Substitutions in an antibody Fv against a Gigasporaceae glyoxalase-family protein

A glutamate midway along a helix, contacted by both antibody chains, sat at the centre of the site on this target, a glyoxalase/bleomycin resistance protein/dihydroxybiphenyl dioxygenase from Gigasporaceae. All structures and binding effects here were computed, not measured in a laboratory.

Target sequence: MSQQPALGSIHHFYISVSDYEKSVEFYDSFLPKLGQFGINRAKEEYKDIKHIKYAVGYHHLAWNATSKEEVDKFYEFLVDKNYKILDAPKDYNYAPVYYAVFWEDPDGIKLELCYAPFPYESENKQE

Starting Fv: VH: EVQLQQSGPELVKPGASVKISCKASGYDSGILEMNWVKQSHGKNLEWIGLIDLQNGETRYNQKFKGKATLTVDKSSRTAYMELLSLTSEDSAVYYCARNSPRSGVFRVWGAGTTVTVSS VL: DIQMTQTTSSLSASLGDRVTISCRASQDIGTKLHWYQQKPDGTVNLLIFYADFLRSGVPSRFSGSGSGTDYSLTISNLEQEDIATYFCQQSKTLPVTFGGGTKLEIK

Folding the sequences together gives this model.
């Protein structure tokens, strides 16, 4: 009688960036606390290879918001910082309540802040 | 940074109409909505309405429906407000202000246009 | 419509003072409260958005606080350039509405 392995939660998640100092400043503006998210400088032999949005690999990263109001407030913060906004806040049909804003980091990596308090009911609807 | 250049002061007779303008100068940031705000007696601010600079869609404060008409000339990057059937109560300073879509945060303001309705 | 009330219409203070300007909404506005500065020449600038976010480039002696119906703008270490009228504005519900303004004068 065997047991299947069961993984715990994600311990950490790292991205490689082209300009370390710029990316640290960018992420520190809204992620000031230590967490599971980390940043490494791309290795020298790969520094000129760019992130290609929607290609095989990293699609996007999303954080939780506690309300629609927090998503709207964060949107105004993105505008104030002149960050590249992909989609202004709106409702999505991925779940009974799903309200989100999308933006990019300095390397073009897609980011999301979403308010989605209910369990995910629809699979494979998110781009 | 973008600035909003408003047309000069207007002195008009009761019953007439007036059309004032607001033109973006300098670098355009892509802020897509133009709002109009009335300031009465140097203090009270009232939102009149907005126009989407891409598609010309408008939203009006119910109080100003029938009084104000908002239009845009996309080629000249100029928004217009026409005030109809003027009375002394329309004497005020009128500001244009821009925001990101649906944000309601007025990030860039014009210098204001004074409209005086002589009775 | 949501009524915005600034009960203090005029405030006199000395250079270096800490002043607080209050704003009350007639109902909960979910921190959709913004502060503007109108200089004596009529120039209007955004200072604070969503109750407590300082606009980039605005001096850090400006701060905002509040939630629900009660909001405040605080100016620490008052400077001559802070002579202005300060307005709050809600964006929770159309039509957006403004407080009556608080004129700040240097004694």
């Amino acid at each position: 009688m065997s047991q299947q392995p069961a993984l715990g939660s994600i311990h950490h998640f790292y991205i490689s960036v082209s300009d370390y100092e710029k990316s640290v400043e960018f992420y520190d503006s809204f992620l000031p606390k230590l967490g599971q998210f980390g940043i490494n400088r791309a290795k020298e032999e790969y520094k000129d290879i760019k992130h290609i949005k929607y290609a095989v690999g990293y699609h996007h990263l999303a954080w939780n918001a506690t309300s629609k109001e927090e998503v709207d407030k964060f949107y105004e913060f993105l505008v104030d910082k002149n960050y590249k906004i992909l989609d202004a806040p709106k409702d999505y049909n991925y779940a009974p309540v799903y309200y989100a804003v999308f933006w990019e980091d300095p390397d073009g990596i897609k980011l999301e802040l979403c308010y989605a308090p209910f369990p995910y009911e629809s699979e494979n609807k998110q781009e | 940074e973008v600035q909003l250049q408003q047309s000069g002061p207007e002195l008009v007779k009761p019953g007439a109409s007036v059309k004032i303008s607001c033109k973006a100068s300098g670098y355009d940031s892509g802020i897509l909505e133009m709002n109009w705000v009335k300031q009465s007696h140097g203090k009270n601010l009232e939102w009149i309405g907005l126009i989407d600079l891409q598609n010309g869609e408008t939203r009006y404060n119910q109080k100003f429906k029938g009084k104000a008409t908002l239009t845009v000339d996309k080629s000249s990057r100029t928004a217009y407000m026409e005030l109809l059937s003027l009375t002394s109560e329309d004497s005020a300073v009128y500001y244009c202000a821009r925001n990101s879509p649906r944000s309601g945060v007025f990030r860039v303001w014009g210098a204001g246009t004074t409209v005086t309705v002589s009775s | 419509d949501i009524q915005m009330t600034q009960t203090t219409s005029s405030l006199s203070a000395s250079l270096g003072d800490r002043v607080t300007i209050s704003c009350r909404a007639s109902q909960d506005i979910g921190t959709k409260l913004h502060w503007y500065q109108q200089k004596p020449d009529g120039t209007v600038n955004l200072l604070i958005f969503y109750a407590d976010f300082l606009r980039s480039g605005v001096p850090s002696r400006f701060s905002g606080s509040g939630s629900g119906t009660d909001y405040s703008l605080t100016i620490s270490n008052l400077e001559q350039e802070d002579i202005a009228t300060y307005f709050c504005q809600q964006s929770k519900t159309l039509p957006v509405t403004f407080g009556g303004g608080t004129k700040l004068e240097i004694k």

Binder residues carry H: or L: for the heavy or light chain, and target residues have no prefix. Numbering runs sequentially along each chain.

At the start, that glutamate, E76, formed a hydrogen bond with H:S103 and lay against H:V105, L:F49 and L:Y50. H:R107 made salt bridges to both E76 and D80. Further along the helix, L:D52 paired with K73, L:K32 with D72, and L:K92 with E69.

Mutant 1. H:S29Q + H:G30V + L:K32N was predicted to strengthen binding. Neither CDR-H1 position had made steady contact, but H:Q29 now hydrogen-bonded to the backbone of Y83 and I85, and H:V30 settled against hydrophobic V79 and I85. In CDR-L1, the salt bridge to D72 gave way to a hydrogen bond with E69. The credit could not be divided, and all three substitutions entered the parent sequence, the best design so far and the reference for the next mutant.

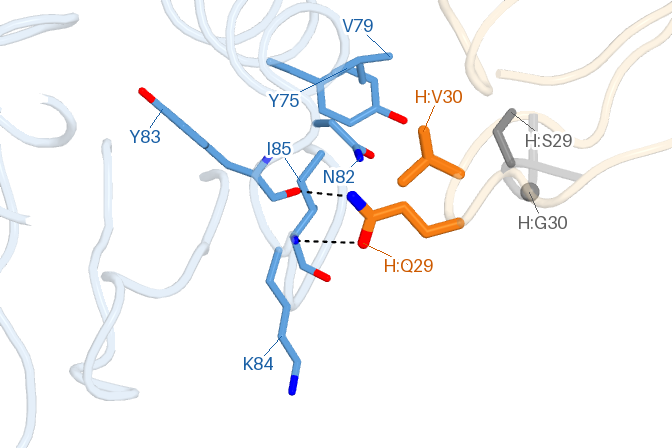
H:S29Q + H:G30V near V79, Y83 and I85, with the old binder laid onto the new pose, old side chains gray, new ones orange and target residues blue. Only one of the repeated predictions is pictured each time, with dashes for its possible hydrogen bonds; the text counts only contacts that most of the models share.

Mutant 2. L:R55K left predicted binding about the same, and the parent sequence stood. Either basic side chain only grazed D80 from CDR-L2. H:Q29 lost its bond to I85 at no evident cost.

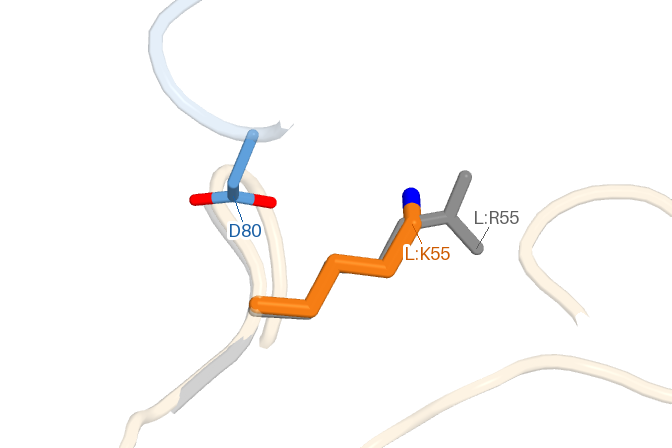
L:R55K beside D80.

Mutant 3. L:F53Y was expected to neither help nor hurt, and was not kept. Both rings rested on K73 and F77 from CDR-L2, so the hydroxyl apparently added little. H:Q29 lost both backbone bonds, suggesting that they were dispensable.

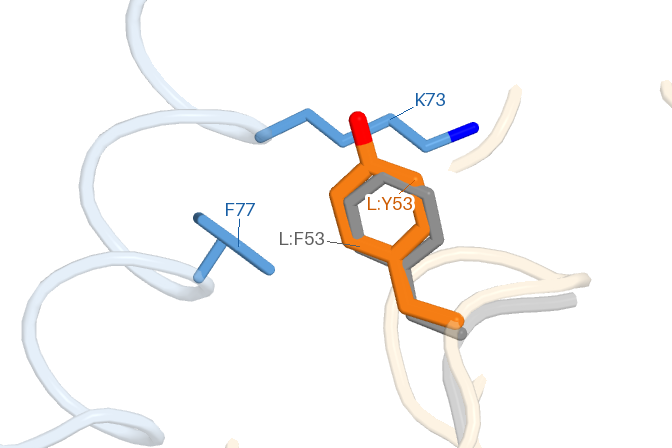
L:F53Y with K73 and F77.

Mutant 4. H:R107E + L:Y50F + L:F53Y was predicted to weaken binding greatly. Reversing the charge in CDR-H3 removed the salt bridges to E76 and D80 and put a carboxylate next to E76. That was the likeliest cause, since L:F50 preserved the tyrosine's contacts in CDR-L2, and L:F53Y, although it lost K73 here, had been neutral alone. The set was discarded.

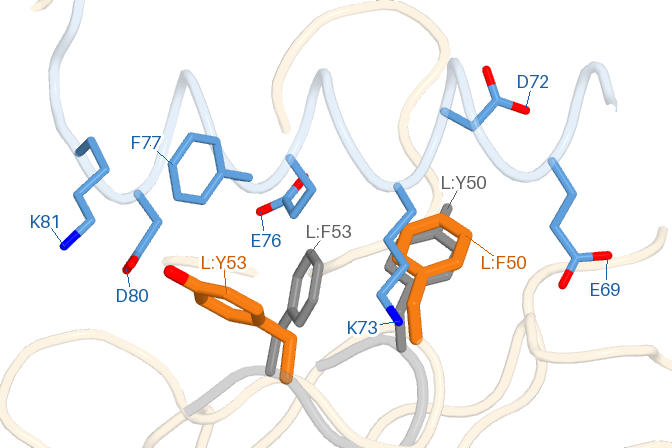
L:Y50F + L:F53Y near D72, K73, E76 and F77.

Mutant 5. With H:P101T, predicted binding hardly moved. The CDR-H3 proline had only brushed Y75, whereas threonine made a backbone hydrogen bond to it, and H:Q29 again released Y83 and I85. The exchange brought no net gain, so proline stayed.

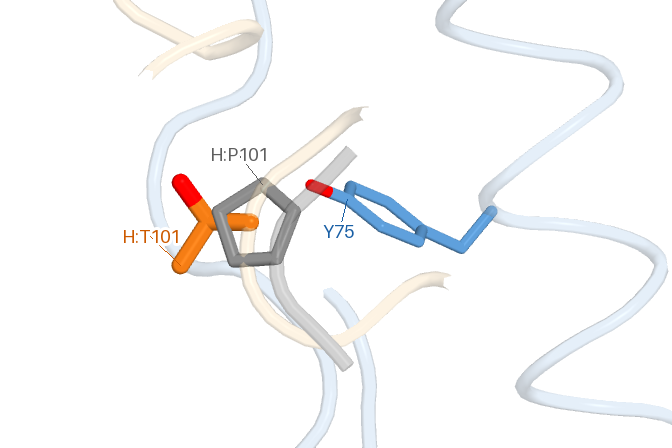
H:P101T beside Y75.

Mutant 6. H:V30R + H:S100A + L:D52I was expected to hurt binding and was dropped. H:R30 left V79, stayed against I85, and hydrogen-bonded to N82 and the Y83 backbone. H:A100 in CDR-H3 still touched Y75. In CDR-L2, isoleucine gave up the K73 salt bridge and L:Y50 lost its backbone bond to that lysine, although L:T31 gained a hydrogen bond to it. Losing the charge pair or the V79 packing could each have been responsible.

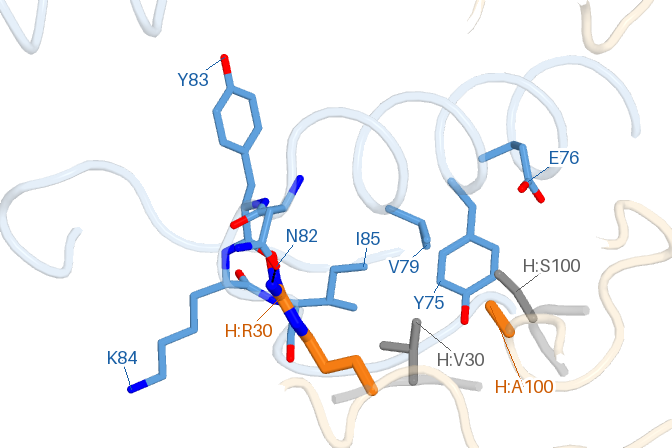
H:V30R + H:S100A near Y75, V79, N82 and I85.

Mutant 7. H:V105I was predicted to diminish binding sharply, so valine remained. Both side chains lay against E76 from CDR-H3. Elsewhere, L:N32 lost its bond to E69 and H:Q29 traded I85 for N82. These shifts did not readily explain so large an effect; perhaps there was no room for an extra carbon.

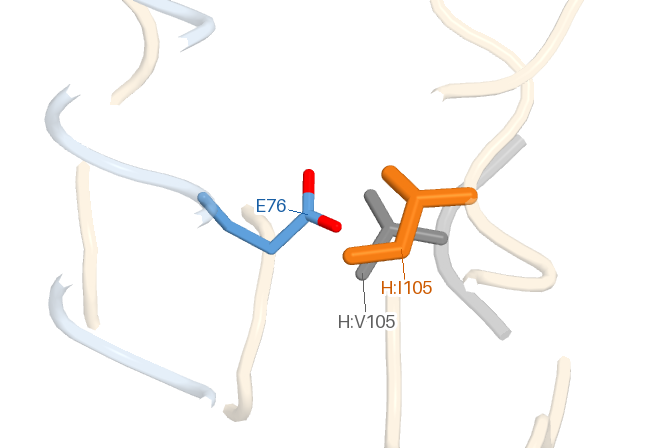
H:V105I beside E76.

Mutant 8. L:F49L was expected to hurt binding severely and was set aside. This framework phenylalanine had spanned E76, F77 and D80. The leucine complex could not be modelled with confidence, so its contacts were unknown, but a smaller, branched side chain may have been unable to cover that surface.

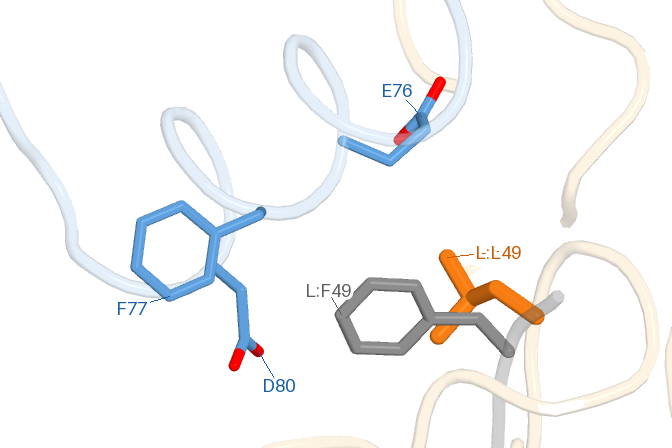
L:F49L with E76, F77 and D80.

Mutant 9. L:I29T + L:G30E + L:Y50N was predicted to weaken binding, leaving the parent sequence unchanged. The tyrosine had covered D72, K73 and E76, whereas asparagine reached only K73. In CDR-L1, L:T29 lost a marginal contact with E69, and L:E30 gained a backbone bond to K73 but brought its charge close to E69, which lost its bonds to L:T31. Reduced packing and repulsion were both plausible causes.

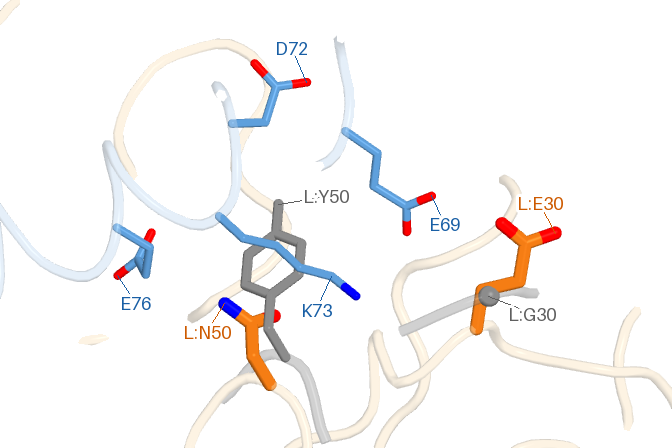
L:G30E + L:Y50N near E69, D72, K73 and E76.

Mutant 10. H:N99S + H:R102V + L:F53L was predicted to boost binding and became the parent sequence. In CDR-H3, H:R102 had hydrogen-bonded to the P89 backbone, while valine nestled against D72, Y75 and P89. Neither H:N99 nor H:S99 made steady contact, L:L53 kept K73 but left F77, and the H:Q29 backbone bonds disappeared. The new valine packing seemed the best explanation, though it was never tested alone.

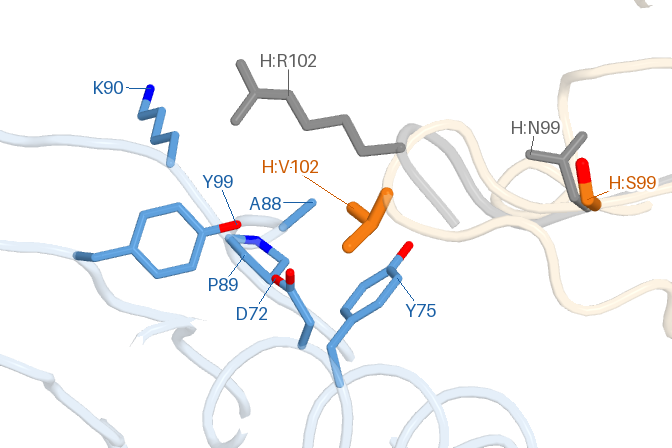
H:N99S + H:R102V with D72, Y75 and P89.

Mutant 11. H:V102M + L:F49Y + L:D52W was predicted to diminish binding greatly and was not adopted. Methionine lost the valine's hold on D72, Y75 and P89. Tryptophan forfeited the K73 salt bridge without finding another partner, and the L:Y50 backbone bond to K73 went too. L:Y49 kept the phenylalanine's contacts, which made the other two substitutions the likelier culprits.

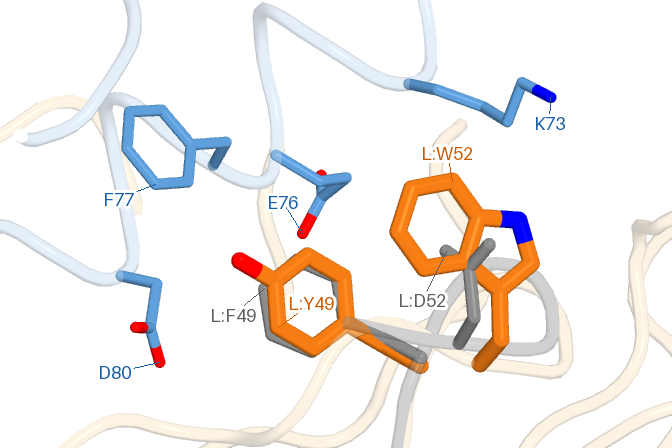
L:F49Y + L:D52W near K73, E76, F77 and D80.

Mutant 12. H:S100T was expected to help binding and joined the parent sequence. By now the serine both touched Y75 and hydrogen-bonded to E76. Threonine did the same and also reached V79, probably because its methyl group added hydrophobic contact while the hydroxyl stayed in place.

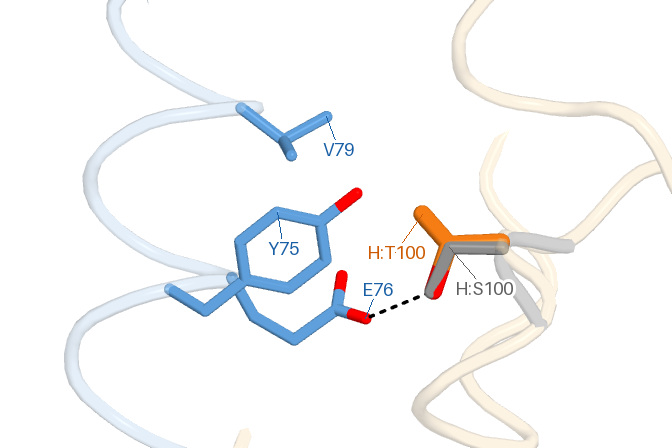
H:S100T with Y75, E76 and V79.

Mutant 13. Predicted binding weakened with L:G30D + L:N32D + L:S56N, and none was retained. Both CDR-L1 aspartates sat near the like charge of E69, which lost its hydrogen bonds to L:N32 and L:T31. In CDR-L2, L:N56 kept the backbone bond to D80 but lacked the serine's side-chain bond. Repulsion at E69 fitted mutant 9 as well, although neither mutant isolated it.

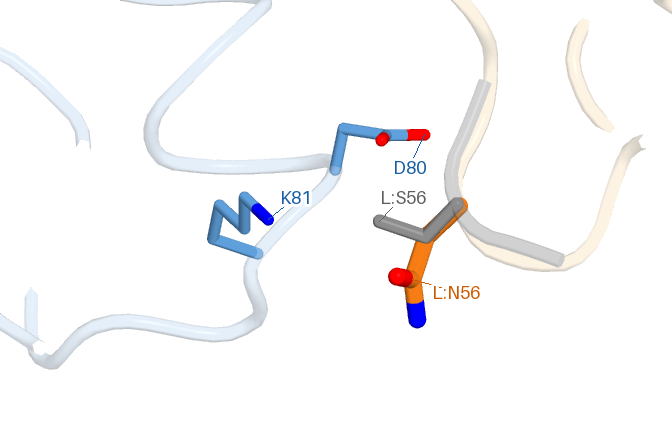
L:S56N near D80 and K81.

Mutant 14. L:F49M was expected to hurt binding, so phenylalanine stayed. Methionine touched D80 but not E76 or F77, and H:V105 also came away from E76. L:L53 picked up F77, evidently without compensating. Like the leucine result, this suggested a need for a broad, flat ring.

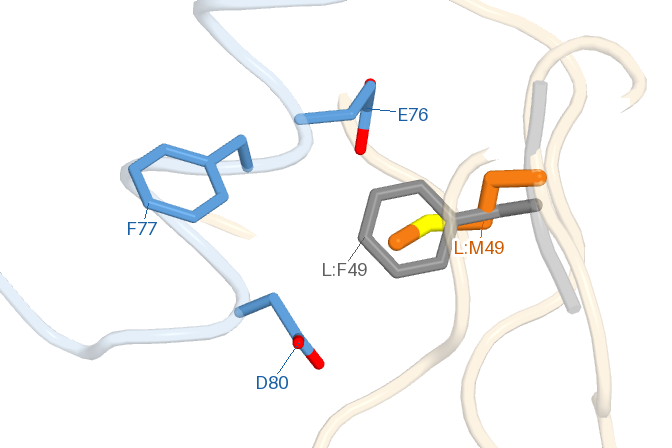
L:F49M with E76, F77 and D80.

The best design overall was mutant 12, carrying H:S29Q + H:G30V + H:N99S + H:S100T + H:R102V + L:K32N + L:F53L. It was predicted to bind far more strongly than the starting Fv, with a confidently modelled interface.

Final Fv: VH: EVQLQQSGPELVKPGASVKISCKASGYDQVILEMNWVKQSHGKNLEWIGLIDLQNGETRYNQKFKGKATLTVDKSSRTAYMELLSLTSEDSAVYYCARSTPVSGVFRVWGAGTTVTVSS VL: DIQMTQTTSSLSASLGDRVTISCRASQDIGTNLHWYQQKPDGTVNLLIFYADLLRSGVPSRFSGSGSGTDYSLTISNLEQEDIATYFCQQSKTLPVTFGGGTKLEIK

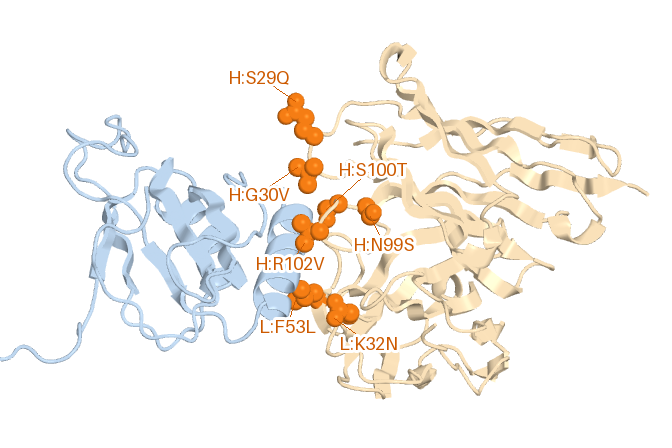
The whole final complex, with the target pale blue, the binder pale orange and side chains that differ from the start as orange spheres.

For this target, the predictions favored a binder that matched the charges along the helix: H:R107 against E76 and D80, and L:D52 against K73. Neutral polar residues supplied hydrogen bonds, with L:T31 and L:N32 at E69, H:T100 and H:S103 at E76, and L:S56 at D80. Aromatic rings at L:F49 and L:Y50 covered the helix face, while compact, branched H:V30, H:T100 and H:V102 fitted the patch formed by Y75, V79 and P89.

Single substitutions gave the firmest predicted preferences: H:T100 over serine, H:V105 over isoleucine, and L:F49 over leucine or methionine. The combined mutants argued more tentatively against placing acids beside E69 or E76, giving up the K73 salt bridge, shrinking L:Y50, or replacing H:V30 or H:V102 with long, flexible side chains.